# Side-chain changes in a nanobody against a DUF2188 protein

A helix-borne tyrosine sits in the middle of the target site, with a strand edge on one side and methionines nearby. The target is a DUF2188 domain-containing protein from Actinomycetota, possibly a single domain of it, and the binder is a 125-residue nanobody. All structures and binding outcomes here are computed predictions, and none has been measured experimentally.

Target sequence: MSDTNTAKVAPRAHIRITYTGPVYPHWEIVGTYGEPELIEEFARRAYMRLMYVSLKDSQCRRNRERIKVDAENEGISLEWSPEEVERQPTA

Starting nanobody: QVQLVESGGGLVQTGGSLRLSCAASGRTSSIIMSGWFRQAPGKEREFVSSITWRSGSTFYANSVKGRFTISRDNAKNTVYLQMNSLKAEDTAVYYCAAMVRLPGGSGEYRFNAYWGQGTQVTVSS

A model of the two together, with the target as the first chain:
């Protein structure tokens, strides 16, 4: 118990964001458990930021970072798989 | 499933106005947000505006604030984009999008987006 400033707080929700392939919109968001209203509102904001461009665009990177910051601030456990899936799309 | 059909695109002079419409059909009760995106040739698709389906809260990209207005007609399941003071930089294919909540497994909430085929807006001087 050497890190009391990072005390574990049970998440209010768990959300999984998954890359779904090279066909637009590229992403799926699933709230796997937690507060329904929180999940819906977070998913709405996340999609606004994800309905942009390819993962290589610098604005897309900034948008994804904002989603992560929002999850942390709202007590959401966020599971994300962008790097492995991003490397799979070959057109 | 949700289907989206855009209309209202066309050719217009700089300074002119157009109103785009996006009619939704199918399981429209699953829609939680609708919006507009645009894509100019050789560029990435960019956000223009969105509106939440139930509360009517609106959001705009900085490049269109004060010139574009998003609205909805609940009775017609239709979202509008009123575009005023059009500029050459507004030339693009405009896509309607809807974020929907889909059935998930037990306890899950799944969200995907649906898109229309797009409508061309061309602003000439």
């Amino acid at each position: 118990m050497s890190d009391t400033n990072t005390a574990k707080v049970a998440p209010r929700a768990h959300i999984r964001i998954t890359y779904t392939g090279p066909v637009y919109p590229h992403w799926e968001i699933v709230g796997t458990y937690g507060e329904p209203e929180l999940i819906e509102e977070f998913a709405r904001r996340a999609y606004m930021r994800l309905m942009y461009v390819s993962l290589k665009d610098s604005q897309c990177r900034r948008n994804r970072e904002r989603i992560k910051v929002d999850a942390e601030n709202e007590g959401i456990s966020l599971e994300w798989s962008p790097e492995e899936v991003e490397r799979q799309p070959t057109a | 499933q949700v289907q989206l059909v855009e209309s209202g695109g066309g050719l217009v002079q700089t300074g002119g106005s157009l109103r785009l419409s996006c009619a939704a059909s199918g399981r429209t009760s699953s829609i939680i947000m609708s919006g507009w995106f645009r894509q100019a040739p050789g560029k990435e698709r960019e956000f223009v505006s969105s509106i939440t389906w139930r509360s009517g809260s609106t959001f705009y990209a900085n490049s269109v604030k004060g010139r574009f207005t998003i609205s909805r007609d609940n009775a017609k399941n239709t979202v509008y984009l009123q575009m005023n003071s059009l500029k050459a930089e507004d030339t693009a294919v405009y896509y309607c999008a809807a974020m929907v909540r889909l059935p998930g497994g037990s306890g899950e909430y799944r969200f995907n987006a649906y898109w229309g085929q797009g409508t061309q807006v061309t602003v000439s001087s």

Residues are numbered sequentially along each chain, not by an antibody scheme. In the starting model, binder CDR3 runs along the target strand from E28 to T32 and meets the helix bearing E40, A43 and the central Y47. Binder CDR1, CDR2 and framework residues cover target E40, R44, M48, M51 and Y52. Each mutant is made from, and compared with, the best design so far, called the parent.

## 1. F111->W

With F111->W, predicted binding is weakened relative to the parent. Binder F111, in CDR3, lies between strand and helix, touching target I29, I39, E40, A43 and Y47 and hydrogen bonding through its backbone to I29 and Y47. The mutant cannot be placed reliably, which suggests that tryptophan is too bulky for this space. F111 stays.

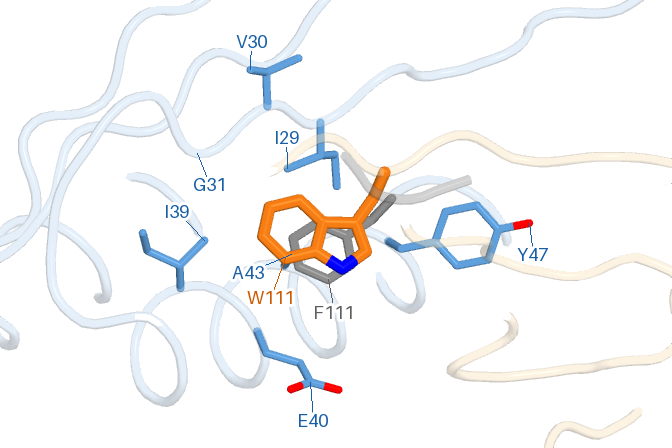
F111->W beside target I29, I39, E40, A43 and Y47, with the old side chain gray, the new one orange and target residues blue. Here and below, any dashes link polar atoms that lie close in one sampled model; only those that persist from model to model count as bonds in the text.

## 2. A113->W

Should the binder carry A113->W, its affinity is predicted to rise. This CDR3 alanine reaches only target M51, whereas tryptophan also meets P25 and Y47, all good partners for a broad ring. That added surface probably outweighs the costs: binder F111 loses target I29, binder F59 loses target M48, and binder R110 approaches the like-charged target R16. The mutant becomes the parent.

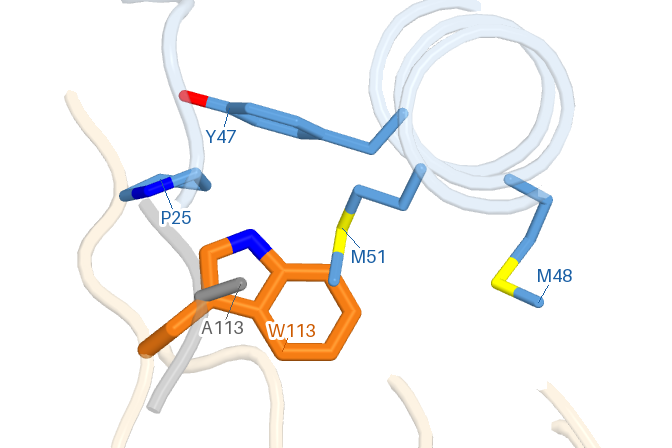
A113->W with target P25, Y47, M48 and M51.

## 3. I32->H

Judged against the parent, the I32->H mutant has a far looser predicted hold. Binder I32, in CDR1, rests against target E40 and R44. Histidine yields no dependable model of the complex, so the cause is uncertain, but a polar ring may be a poor substitute for a branched hydrocarbon against these side chains. I32 is retained.

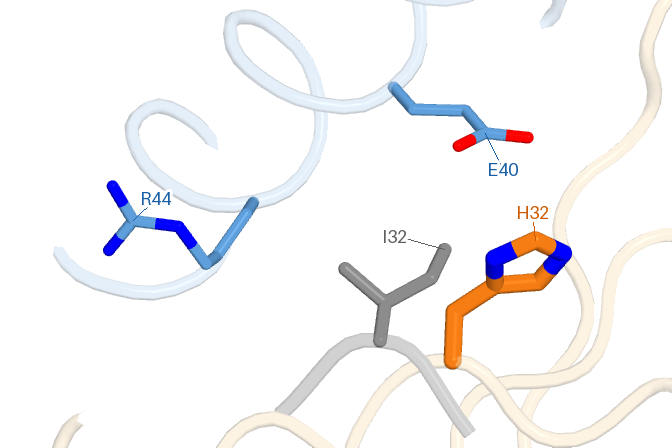
I32->H with target E40 and R44.

## 4. R54->F

For R54->F, computed binding is greatly weakened. In the parent, this CDR2 arginine forms a salt bridge with target E40, while phenylalanine makes no consistent contact with the target. Losing a positive charge beside the acidic end of the helix is the likely cause. The change is dropped.

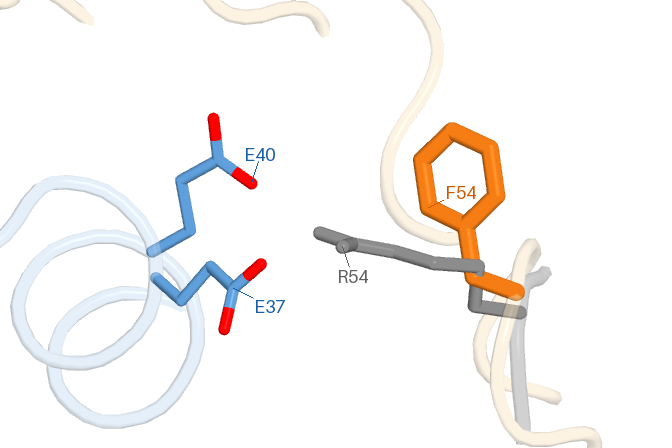
R54->F with target E37 and E40.

## 5. M99->L

If the binder carries M99->L, its affinity is expected to fall. Binder M99, at the start of CDR3, lies against target A43, R44 and Y47. Leucine keeps R44 and Y47 but misses A43, suggesting that the longer, unbranched methionine fits further into the space beside the helix. M99 stays.

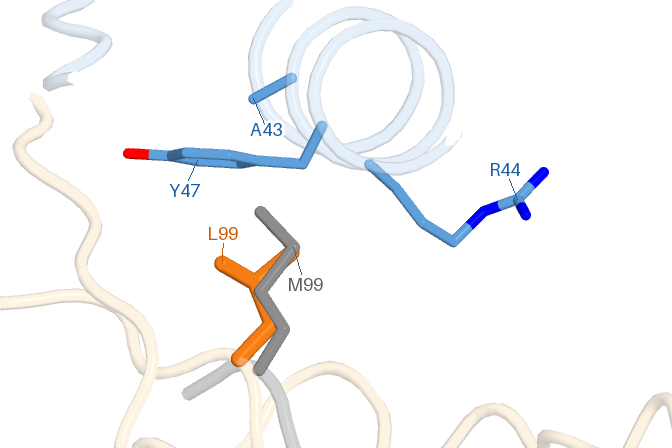
M99->L with target A43, R44 and Y47.

## 6. Y109->V

Compared with the parent, Y109->V has a firmer modelled hold. At this CDR3 position, both residues form a backbone hydrogen bond with target G31 and touch target P36 and I39, so the contacts do not explain the gain. Valine favors extended backbones and may suit pairing with the target strand. V109 is carried forward alongside W113.

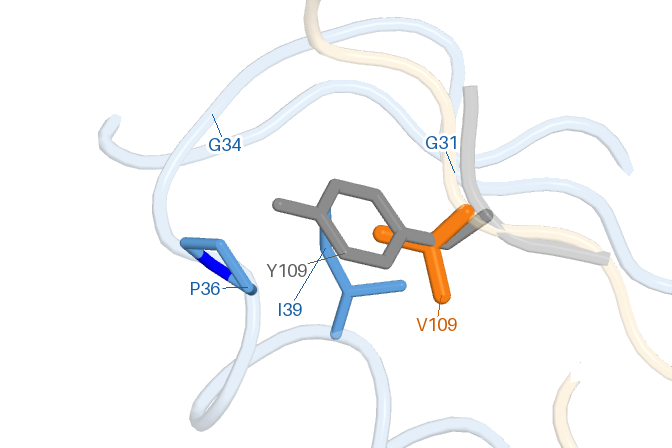
Y109->V with target G31, G34, P36 and I39.

## 7. W113->L

With W113->L, predicted binding is sharply weakened. Leucine still touches target P25 and M51 but gives up Y47. Binder F111 recovers its contact with target I29 and its backbone hydrogen bonds to I29 and Y47, without rescuing the mutant. Contact between position 113 and the target tyrosine therefore appears valuable, and W113 remains.

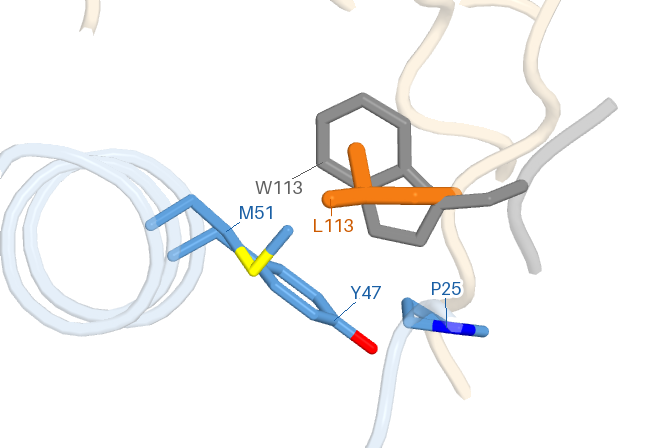
W113->L with target P25, Y47 and M51.

## 8. F111->T

Should the binder carry F111->T, its computed affinity falls. In this parent, the phenylalanine sits against target I39, E40 and A43. Threonine trades that packing for backbone and side-chain hydrogen bonds to target I29 and Y47. Since both a larger ring and a small polar residue fare worse, the space seems to favor a nonpolar group of phenylalanine's size. F111 is kept.

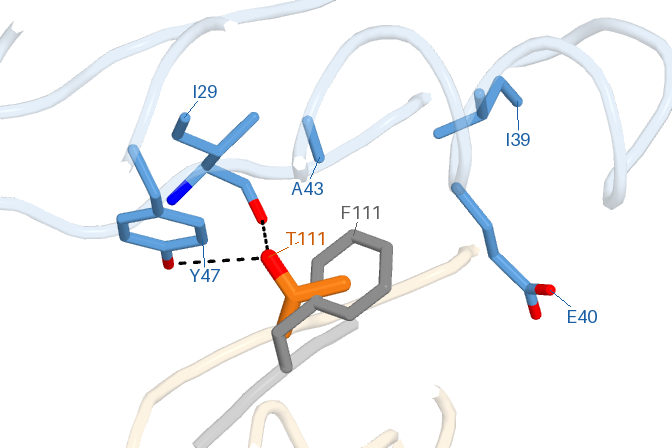
F111->T with target I29, I39, E40, A43 and Y47.

## 9. E108->P

Against the parent, the E108->P mutant is predicted to hold the target more firmly. The CDR3 glutamate lies against target V30 and T32, whereas proline only grazes V30, G31 and T32. These contacts do not account for the gain, although proline may stiffen the loop in a shape that suits this parent. P108 joins V109 and W113 in the new parent.

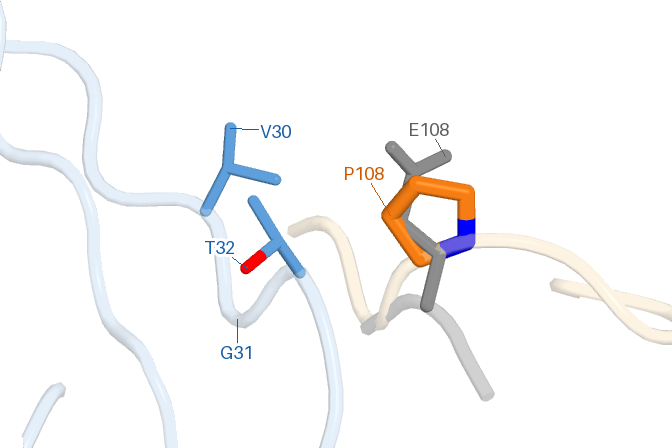
E108->P with target V30, G31 and T32.

## 10. W113->D

For W113->D, computed binding is weakened. Aspartate keeps target P25 and Y47, hydrogen bonds to the backbone of H26 and W27, and bonds to Y47 through its own backbone, but loses M51. Binder F111 regains target I29 and its bond to Y47 while losing I39, and binder F37 loses target Y24. With P108 present, the polar gains apparently fail to repay the lost nonpolar contact. The parent stands.

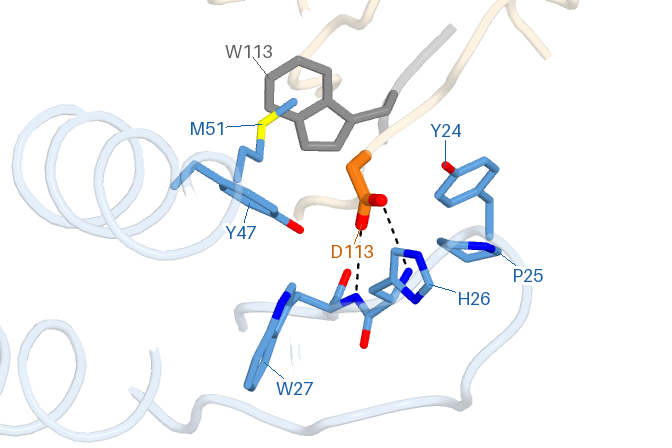
W113->D with target Y24, P25, H26, W27, Y47 and M51.

## 11. R101->Y

If the binder carries R101->Y, its affinity is predicted to fall steeply. Binder R101, in CDR3, forms a salt bridge with target E40, which a neutral tyrosine cannot do. The mutant has no reliable placement on the target, so lost charge and added ring bulk cannot be separated here. R101 is retained.

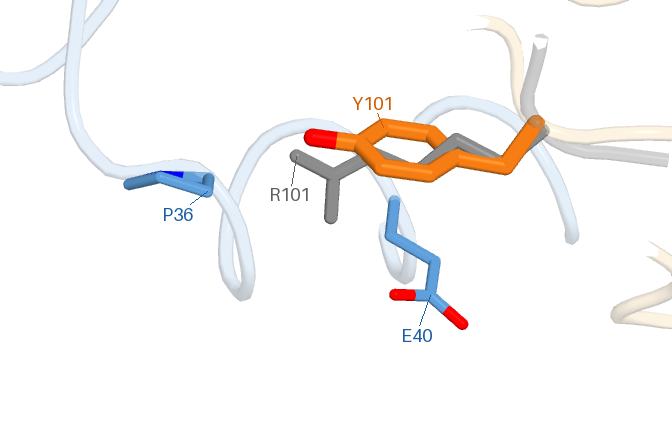
R101->Y with target P36 and E40.

## 12. W113->L

Judged against the parent, which now includes P108, W113->L again gives a far looser predicted hold. Tryptophan covers target P25, Y47 and M51, and this time the leucine mutant gives no trustworthy complex. The similar result in two backgrounds suggests that hydrophobicity alone is not enough at this position. W113 stays.

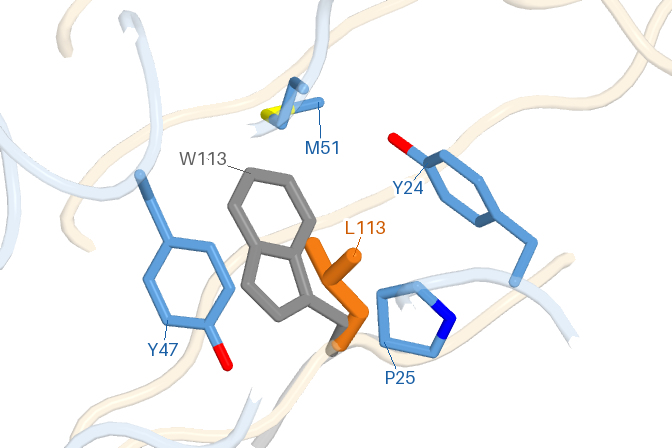
W113->L with target Y24, P25, Y47 and M51.

## 13. R101->A

With R101->A, modelled binding is greatly weakened. The salt bridge disappears, and alanine makes only a glancing contact with target E40. Because small and large neutral replacements both fare badly, the missing charge pair is the simplest explanation. The parent is unchanged.

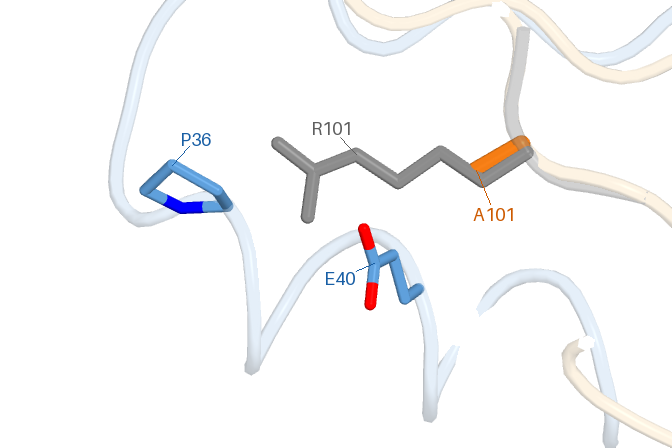
R101->A with target P36 and E40.

## 14. P108->E + W113->D

Should the binder carry P108->E + W113->D, its affinity is expected to rise. The restored glutamate rests against target V30. Aspartate gives up target P25 but touches H26, Y47 and M51, and hydrogen bonds to H26 and the W27 backbone, both good partners for a carboxylate.

Elsewhere, binder F111 regains target I29 and its backbone bond there but loses I39. Binder I32 loses target R44, binder F37 loses target Y24, and binder E44 approaches the like-charged target D57.

The two positions appear coupled, since proline at 108 is favored alongside W113 but glutamate alongside D113. A more flexible loop may let the aspartate seat better. Both changes are carried forward.

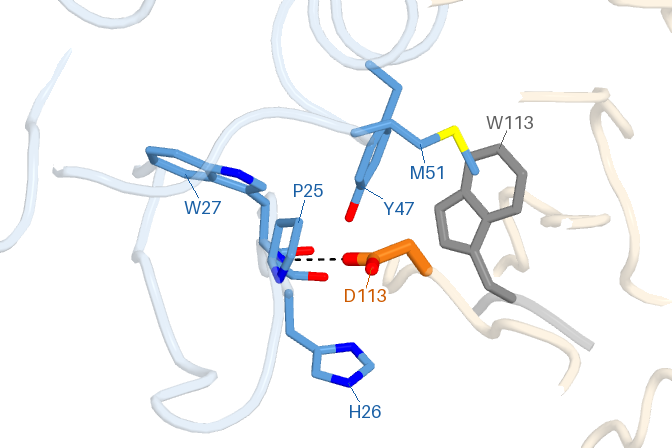
W113->D with target P25, H26, W27, Y47 and M51.

## 15. E108->T + V109->A

Compared with the parent, E108->T + V109->A has a looser computed hold. Threonine loses target V30 and only brushes G31 and T32. Alanine preserves the backbone bond to target G31 but no longer reaches P36 or I39. Thinner packing is a plausible cause, though neither change is tested alone. Both are discarded.

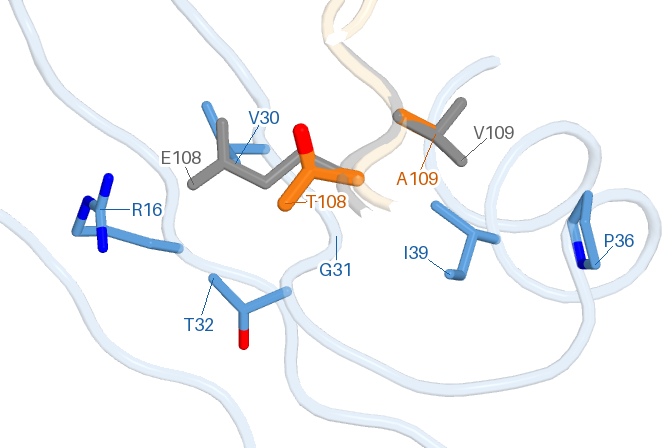
E108->T + V109->A with target R16, V30, G31, T32, P36 and I39.

## 16. D113->S

For D113->S, predicted binding is much weakened. Serine loses the hydrogen bonds to target H26 and W27 and the contact with M51, and only skims P25 and Y47. Binder F111 also loses packing with target Y47, and binder F37 with target Y52. Serine seems to offer neither the polar anchoring of aspartate nor the surface of tryptophan. D113 stays.

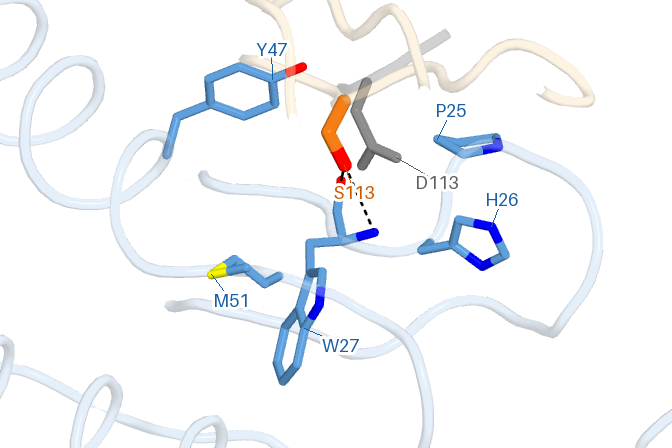
D113->S with target P25, H26, W27, Y47 and M51.

## 17. M99->Q

If the binder carries M99->Q, its affinity is predicted to drop sharply. Glutamine keeps target R44 and Y47 but replaces packing against A43 with a hydrogen bond to its backbone. Like leucine, it loses that nonpolar contact, and placing an amide in a sheltered spot probably adds a desolvation cost. M99 is kept.

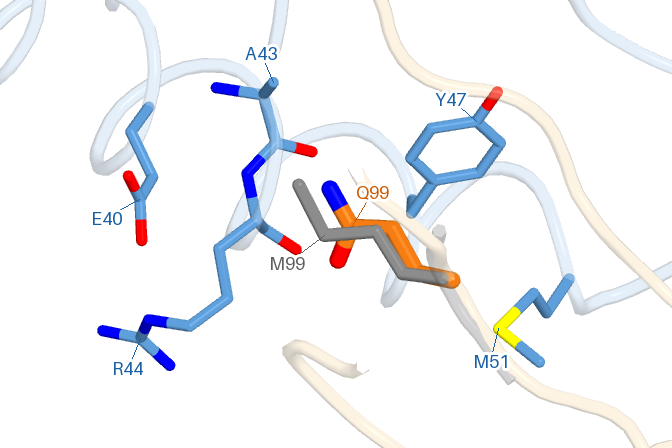
M99->Q with target E40, A43, R44, Y47 and M51.

## The resulting design

The best design is mutant 14, which differs from the start by Y109->V + A113->D. It is predicted to bind far better than the starting nanobody, and its interface is modelled with confidence.

Final nanobody: QVQLVESGGGLVQTGGSLRLSCAASGRTSSIIMSGWFRQAPGKEREFVSSITWRSGSTFYANSVKGRFTISRDNAKNTVYLQMNSLKAEDTAVYYCAAMVRLPGGSGEVRFNDYWGQGTQVTVSS

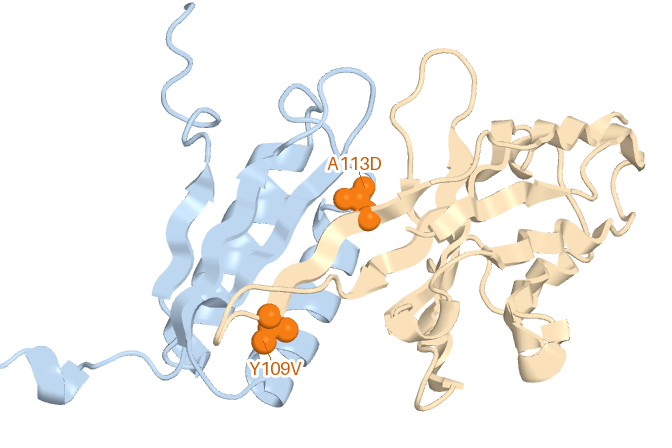
The final complex, with the target pale blue, the binder pale orange and side chains that differ from the start shown as orange spheres.

## What the target wants from a binder

The predictions favor a CDR3 that pairs with the target strand at I29 and G31 while filling the space beside the helix. Binder 109 does best as valine against target P36 and I39, binder 111 as phenylalanine between target I29, A43 and Y47, and binder 99 as methionine reaching target A43.

Near target E40, they favor arginine at binder 101 and isoleucine at 32. Arginine is also preferred to phenylalanine at binder 54, although its salt bridge is absent from the final model. Binder M33, F37, F47, F59 and W115 cover the target patch around M48, M51 and Y52 but remain untested.

Binder 113 does best when it meets target Y47 and M51, either as tryptophan with proline at 108 or, better still, as aspartate bonded to target H26 and W27 with glutamate at 108. The predictions argue against leucine or serine at 113, neutral residues at 101, histidine at 32, and polar substitutes for the packing at 99 and 111.